# Nanobody swaps against a bacterial SCP2 domain

The target is a bacterial SCP2 sterol-binding domain-containing protein, possibly a single domain of it. The binder is a 121-residue nanobody (VHH).

Target sequence: MNSARLNTIDEVIASMPQRFQPEASRKLQADFQWQISGPGGRNFCLRVNDGSLQVVDGLVPEPSVTFSTDDVTYLRLVNGDIKGMTAILTRKLTMRGSIYLASKMDVIFK

Starting nanobody: QVQLVESGGGLVQPGGSLRLSCAASGFTFDDDLMNWVRQPPGKGLEWVSGIFLEGSQTTYADSVEGRFTIIRDNDKKMVYLQMTSLKTEDTAVYYCARYYTDDDGDAKYHEGQGTQVTVSS

A model of the two together, with the target as the first chain:
Amino acid sequence: MNSARLNTIDEVIASMPQRFQPEASRKLQADFQWQISGPGGRNFCLRVNDGSLQVVDGLVPEPSVTFSTDDVTYLRLVNGDIKGMTAILTRKLTMRGSIYLASKMDVIFK
Amino acid sequence: QVQLVESGGGLVQPGGSLRLSCAASGFTFDDDLMNWVRQPPGKGLEWVSGIFLEGSQTTYADSVEGRFTIIRDNDKKMVYLQMTSLKTEDTAVYYCARYYTDDDGDAKYHEGQGTQVTVSS
Repeated sequence: MNSARLNTIDEVIASMPQRFQPEASRKLQADFQWQISGPGGRNFCLRVNDGSLQVVDGLVPEPSVTFSTDDVTYLRLVNGDIKGMTAILTRKLTMRGSIYLASKMDVIFK
Repeated sequence: QVQLVESGGGLVQPGGSLRLSCAASGFTFDDDLMNWVRQPPGKGLEWVSGIFLEGSQTTYADSVEGRFTIIRDNDKKMVYLQMTSLKTEDTAVYYCARYYTDDDGDAKYHEGQGTQVTVSS
């Protein structure tokens, strides 16, 4: 149910435990690094380990995948205003690392 | 060398169906995200659908979900887009596109030459 819009990255981070799907992360170990620029942006990592989630502030040393975007685009992505591949195609979102693991973001976090 | 060759485009009436094909060569057809993107007349590129060559995960743009189906055949190195309930706004050049990670770790995008789909009465 997408009834509530998220207006800040702090709200998004606070929502992550409820969005996290433990069963979809079974046998998965990945650090999903987010680098979000702009006035409301920040760096944080979603550390997934076989059904558990840890939100780590800042940058981790060797993330499995790194997503880079601005604060406006990030909120649009989270609120469903734009699809991830559309943001990539229009260069509003870039990534480095494992495309396979990147694909799991939509399954692991609802 | 990487090649993506699209085919199956044409003229079709609203409500009709069409199946696009993408023949892939020059890379290992098992690790990439394969996509369909389209360019409507006078507009920029618009992502349509994606499929991972490992596993069966598919994704769709909201505007086509429920009407289009992306399909792969790893043995033949083919990706298809089955389109149904076509609308005039689906008129576009459709490109098959590969999203992959290069040797430096950067994700890259490679598209074919495209196939024209025209939905008109």

The target's site combines a hydrophobic helical patch (Met85, Ile88, Leu89), nearby Lys83, a strand and loop (Met95 to Gly97), and helical residues from Ile99 onward. Numbering is sequential along each chain, not an antibody scheme.

All structures here are predicted, and the outcomes are computed from their interfaces rather than measured. Each candidate is built from and compared with the reference, the best design so far, initially the starting nanobody.

## 1. D104E

According to the model, D104E likely has no effect on binding. Both residues hydrogen-bond to target Arg96 through their backbone, so side-chain length probably matters little. The reference stays.

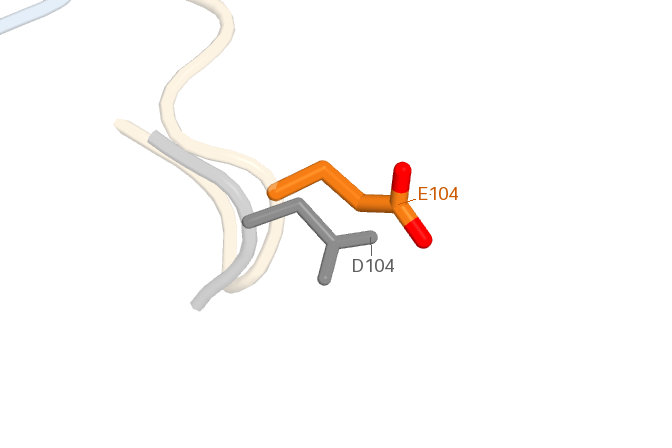
D104E, with the old side chain gray and the new one orange; target residues, blue in other close-ups, are too distant to be drawn. In every panel, a dashed line is a polar contact in that particular model; a bond that most other predictions lack is treated as absent in the text.

## 2. F52L/D106S

For this binder, F52L/D106S is predicted to be binding-neutral. Leu52 keeps phenylalanine's contact with target Ser103 but loses target Ile99. Ser106 replaces a salt bridge to target Arg96 with a hydrogen bond, suggesting that the charge is dispensable. The pair is set aside.

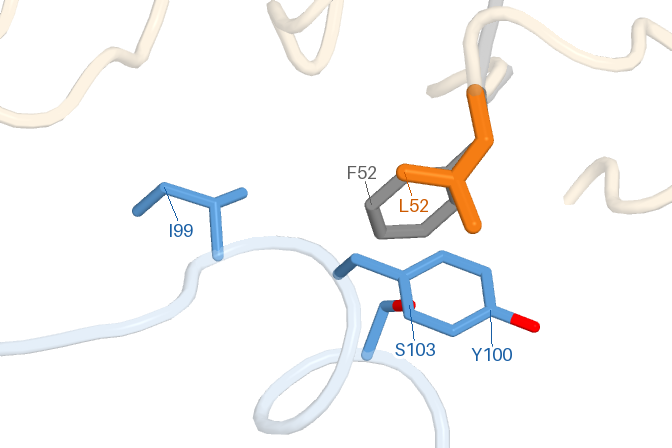
F52L beside target Ile99, Tyr100 and Ser103.

## 3. F52L/Y109F

For the F52L/Y109F variant, predicted binding strength grows. Tyr109 touches only target Leu89, whereas Phe109 also reaches Met85 and Ile88. Leu52 again loses target Ile99, and binder Tyr99 loses target Met95. A ring without a hydroxyl plausibly suits the hydrophobic patch, though neither swap is tested alone. Both enter the reference.

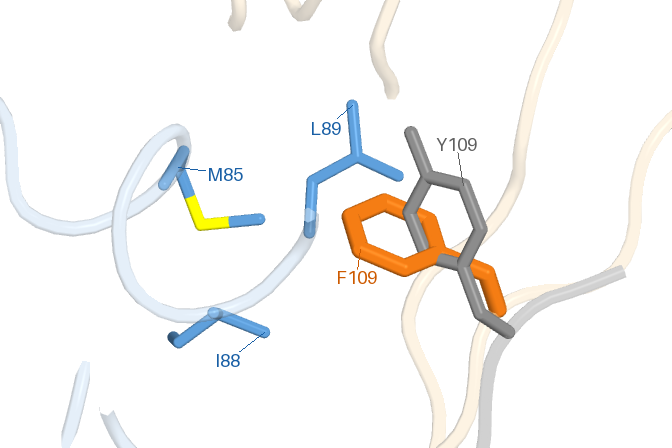
Y109F with target Met85, Ile88 and Leu89.

## 4. D106E

Should D106E be made, recognition of the target is expected to continue essentially unaltered. The salt bridge to target Arg96 gives way to glancing contact with it and Met95, while binder Tyr99 regains target Met95. Again the bridge seems optional, and the reference stands.

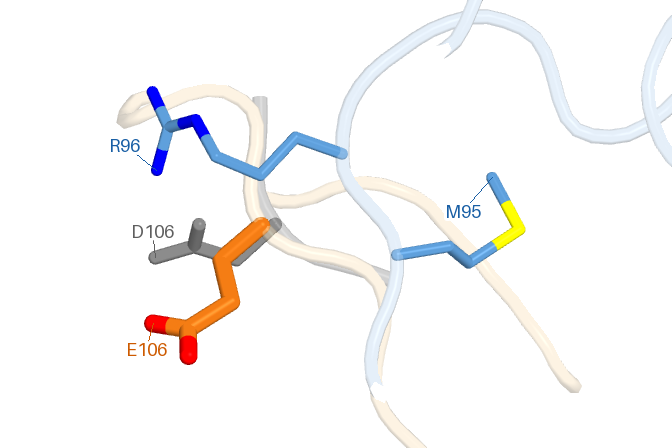
D106E near target Met95 and Arg96.

## 5. T101Q

From what the model says, T101Q likely diminishes binding. Thr101 hydrogen-bonds to the backbone of target Gly97, while Gln101 only rests against that residue. Binder Tyr99 and Ala107 gain contacts with target Met95 and Ile99, respectively, but the longer side chain may fit this loop poorly. The swap is dropped.

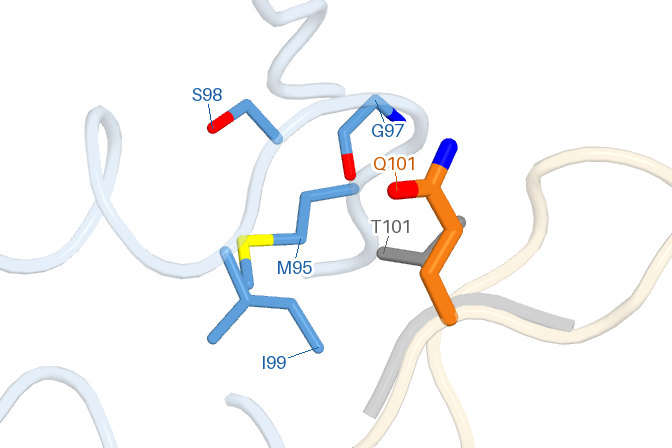
T101Q among target Met95, Gly97, Ser98 and Ile99.

## 6. A107Y

For this binder, A107Y greatly hinders predicted binding. Tyrosine contacts target Met95, Arg96, Gly97 and Ile99, hydrogen-bonding to the backbone of the last two. However, alanine's backbone bond to target Met95 disappears, as do the bonds from binder Thr101 and Gly105 to target Gly97. The bulk apparently disrupts close backbone pairing, and the reference is unchanged.

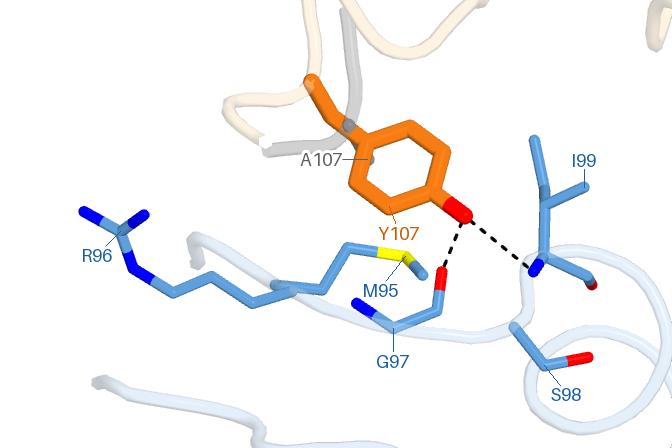
A107Y alongside target Met95 through Ile99.

## 7. G105A

For the G105A variant, computed binding strength persists. The backbone-to-backbone hydrogen bond with target Gly97 survives, so there seems to be room for a methyl group but no benefit from it. The reference keeps glycine.

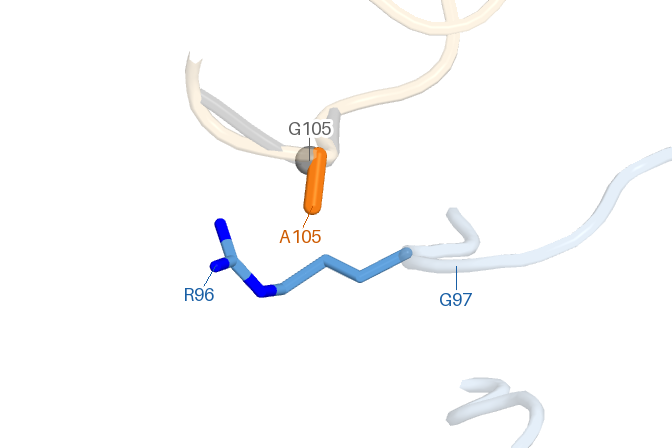
G105A next to target Arg96 and Gly97.

## 8. A107G

With A107G, recognition of the target is expected to improve. Glycine gives up alanine's packing against target Met95 but keeps their backbone hydrogen bond, and binder Asp106 now nestles against target Arg96. Removing the side chain may let the loop settle against the strand, consistent with tyrosine's penalty here. This becomes the reference.

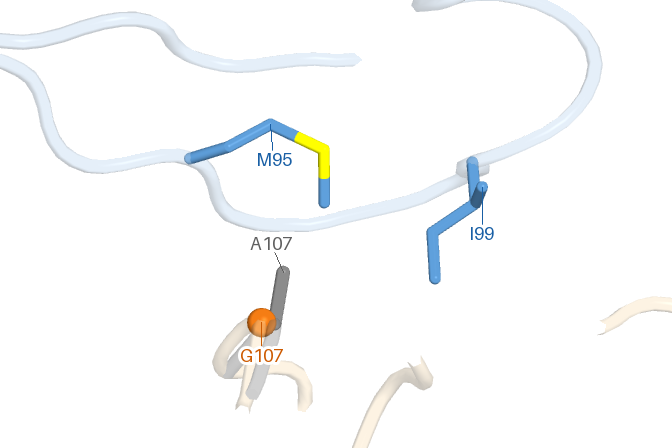
A107G with target Met95 and Ile99.

## 9. Y99R

The model indicates that Y99R likely diminishes binding sharply. Binder Tyr99 lies against target Met85, Ile88 and Ile99. With arginine, the complex cannot be modelled reliably, so its contacts are unknown. Placing a charge among hydrophobic side chains is a plausible cause. Tyrosine stays.

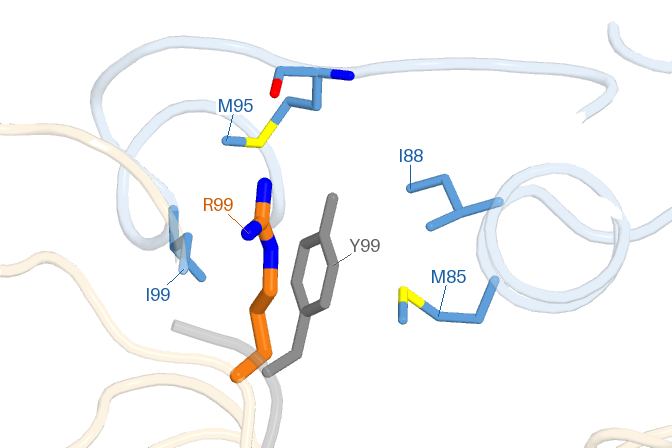
Y99R laid onto the earlier design's pose, with target Met85, Ile88, Met95 and Ile99.

## 10. Q57Y

For this binder, Q57Y is predicted to help binding. In the reference, Gln57 hydrogen-bonds to target Lys104. Tyr57 instead packs against target Ser103 and Asp106 and hydrogen-bonds to the latter. Binder Leu52 and Glu54 gain contact with target Tyr100, and binder Ser56 bonds to target Lys104. A broad ring with a polar tip seems suited to this partly polar helix. The swap is carried forward.

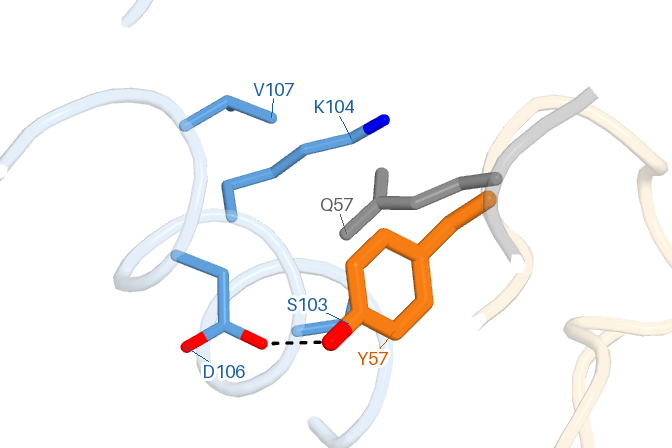
Q57Y beside target Ser103, Lys104, Asp106 and Val107.

## 11. E54D

For the E54D variant, modelled binding strength holds about steady. Glu54 leans on target Tyr100, while the shorter aspartate only grazes it, suggesting that this contact contributes little. The reference stays.

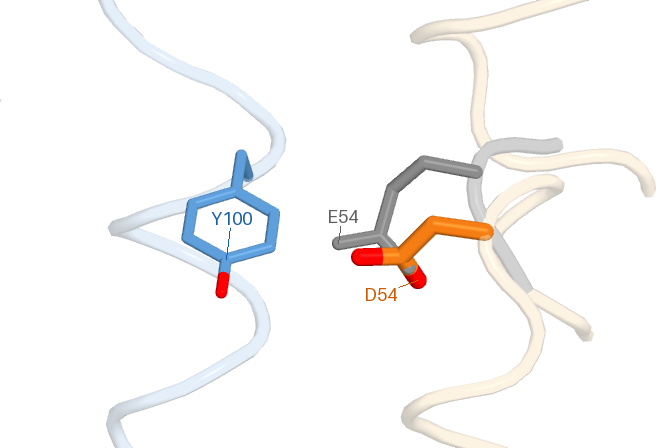
E54D near target Tyr100.

## 12. Y57L

Should Y57L be made, recognition is predicted to deteriorate. Leucine still touches target Ser103 but loses both packing and hydrogen bonding with target Asp106, probably for lack of reach and a hydroxyl. Binder Ser56 also loses its bond to target Lys104. The swap is discarded.

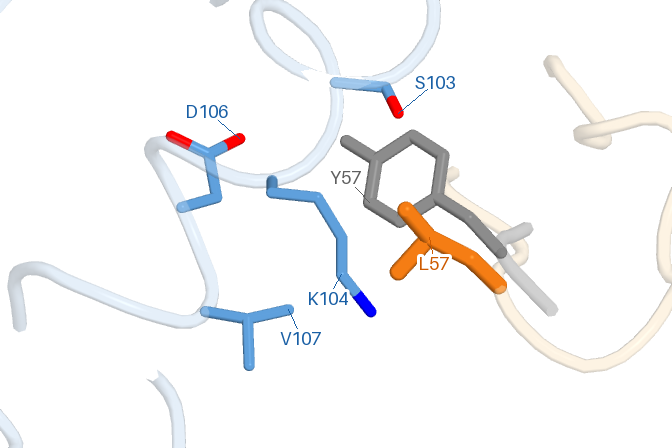
Y57L with target Ser103, Lys104, Asp106 and Val107.

## 13. L52G

By the model's account, L52G likely weakens binding. Leucine's contacts with target Tyr100 and Ser103 vanish, along with those made by binder Glu54 and Ser56. Binder Leu33 shifts from target Met85 to Ile99 and Ser103, and binder Tyr57 picks up target Val107. Leu52 appears to fill space that keeps its neighbours in place, and it is retained.

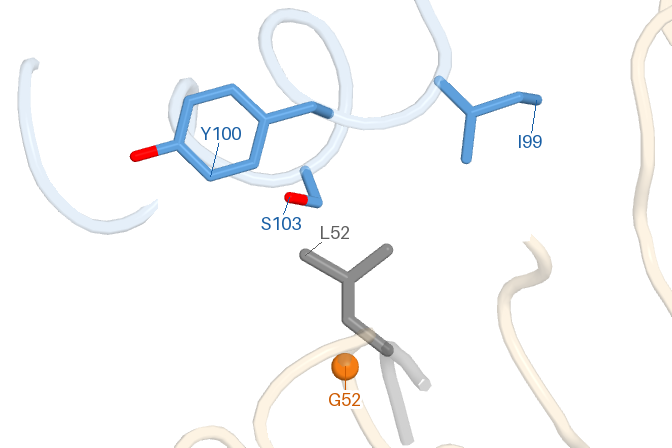
L52G beside target Ile99, Tyr100 and Ser103.

## 14. T101Y

For this binder, T101Y severely hinders predicted binding. Tyrosine still bonds to the backbone of target Gly97 and adds packing against Arg96, Gly97 and Ile99. Yet binder Gly105 loses its backbone bond to target Gly97, binder Tyr99 leaves target Met85, and binder Ser56 releases target Lys104. As at position 107, a large ring seems to crowd the loop. Threonine stays.

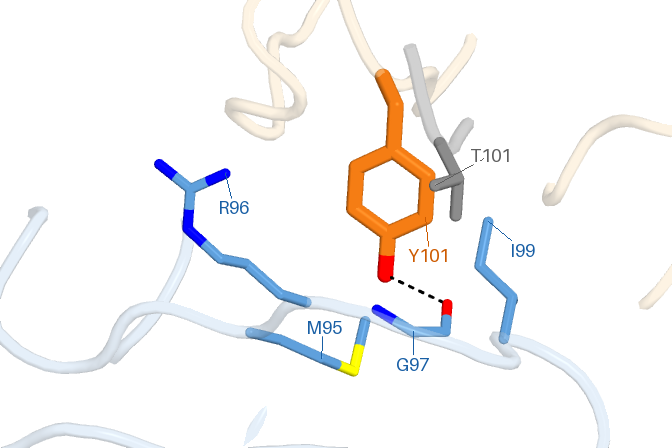
T101Y among target Met95, Arg96, Gly97 and Ile99.

## 15. L33V/Y57T

For the L33V/Y57T variant, computed binding strength shrinks. Val33 keeps target Met85 and adds Ile99, but Thr57 loses tyrosine's hold on target Ser103 and Asp106, making no lasting contact. Binder Leu52 and Glu54 lose target Tyr100, and binder Ser56 loses target Lys104. The losses hint at position 57, though the two effects cannot be separated. Neither swap is kept.

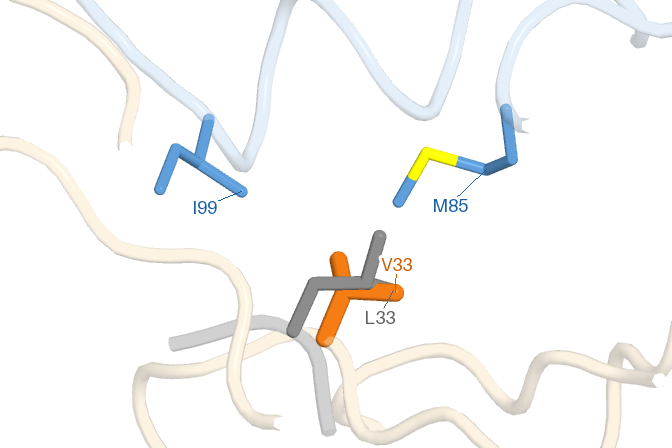
L33V with target Met85 and Ile99.

## 16. Y57N

With Y57N, recognition of the target is expected to deteriorate. Asparagine leaves target Ser103 and Asp106 and merely brushes Lys104, while binder Glu54 and Ser56 lose their contacts. Polarity alone appears no substitute for tyrosine's ring and reach. The reference stands.

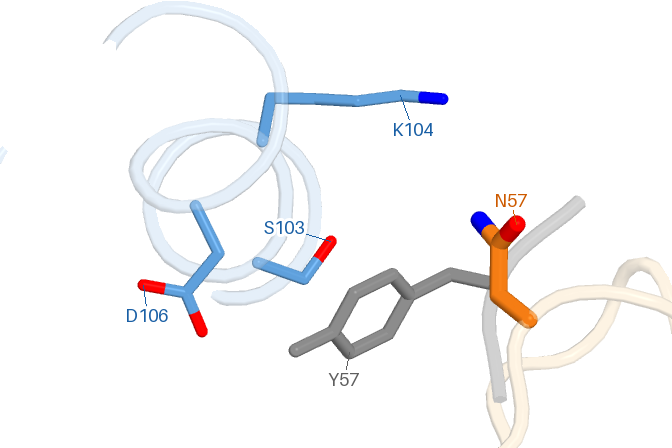
Y57N near target Ser103, Lys104 and Asp106.

## 17. T58I/T101V

From what the model says, T58I/T101V likely has no effect on binding. Binder position 58 makes no stable target contact in either form. Val101 trades the hydrogen bond to target Gly97 for packing against Ile99. Valine resembles threonine in shape, so compactness may matter more than the hydroxyl, which also fits the glutamine and tyrosine outcomes. The pair is not adopted.

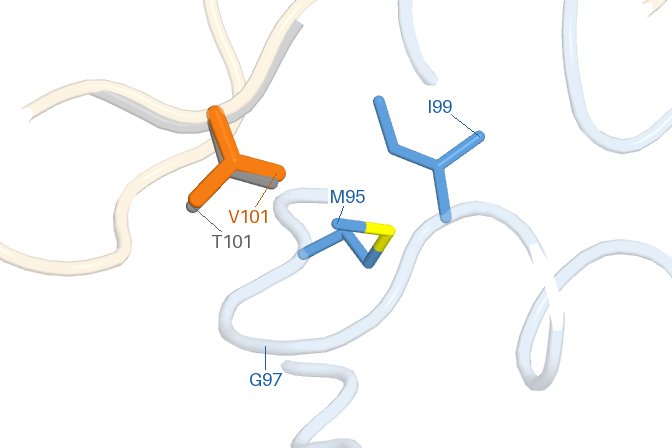
T101V beside target Met95, Gly97 and Ile99.

## The overall best design

Candidate 10, carrying F52L/Q57Y/A107G/Y109F, is the best design. It is predicted to bind far better than the start, and its interface is modelled with confidence.

Final sequence: QVQLVESGGGLVQPGGSLRLSCAASGFTFDDDLMNWVRQPPGKGLEWVSGILLEGSYTTYADSVEGRFTIIRDNDKKMVYLQMTSLKTEDTAVYYCARYYTDDDGDGKFHEGQGTQVTVSS

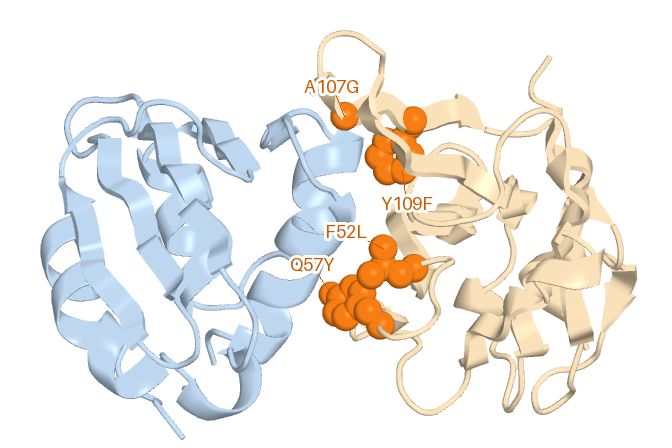
The final complex, with the target pale blue, the binder pale orange and side chains that differ from the start as orange spheres.

## What this target wants

Over the target's Met85, Ile88 and Leu89, the predictions favor uncharged aromatic side chains, here binder Tyr99 and Phe109. Binder Leu33, Val37, Leu45 and Trp47 complete that hydrophobic cover, and binder Asp62 forms a salt bridge with target Lys83, although none of these five is tested alone.

Along target Met95 to Gly97, they favor close backbone pairing by small binder residues: glycine at 107, glycine or alanine at 105, and threonine or probably valine at 101. Against the target helix bearing Tyr100, Ser103 and Asp106, they favor a hydrophobic side chain such as leucine at binder position 52 and tyrosine at 57. Which acidic residue occupies binder position 54, 104 or 106 matters little.

The predictions disfavor removing the side chain at binder position 52 or shortening the one at 57. The largest predicted losses come from arginine at 99 and from tyrosine at 101 or 107, where extra side-chain contact comes at the expense of backbone hydrogen bonds.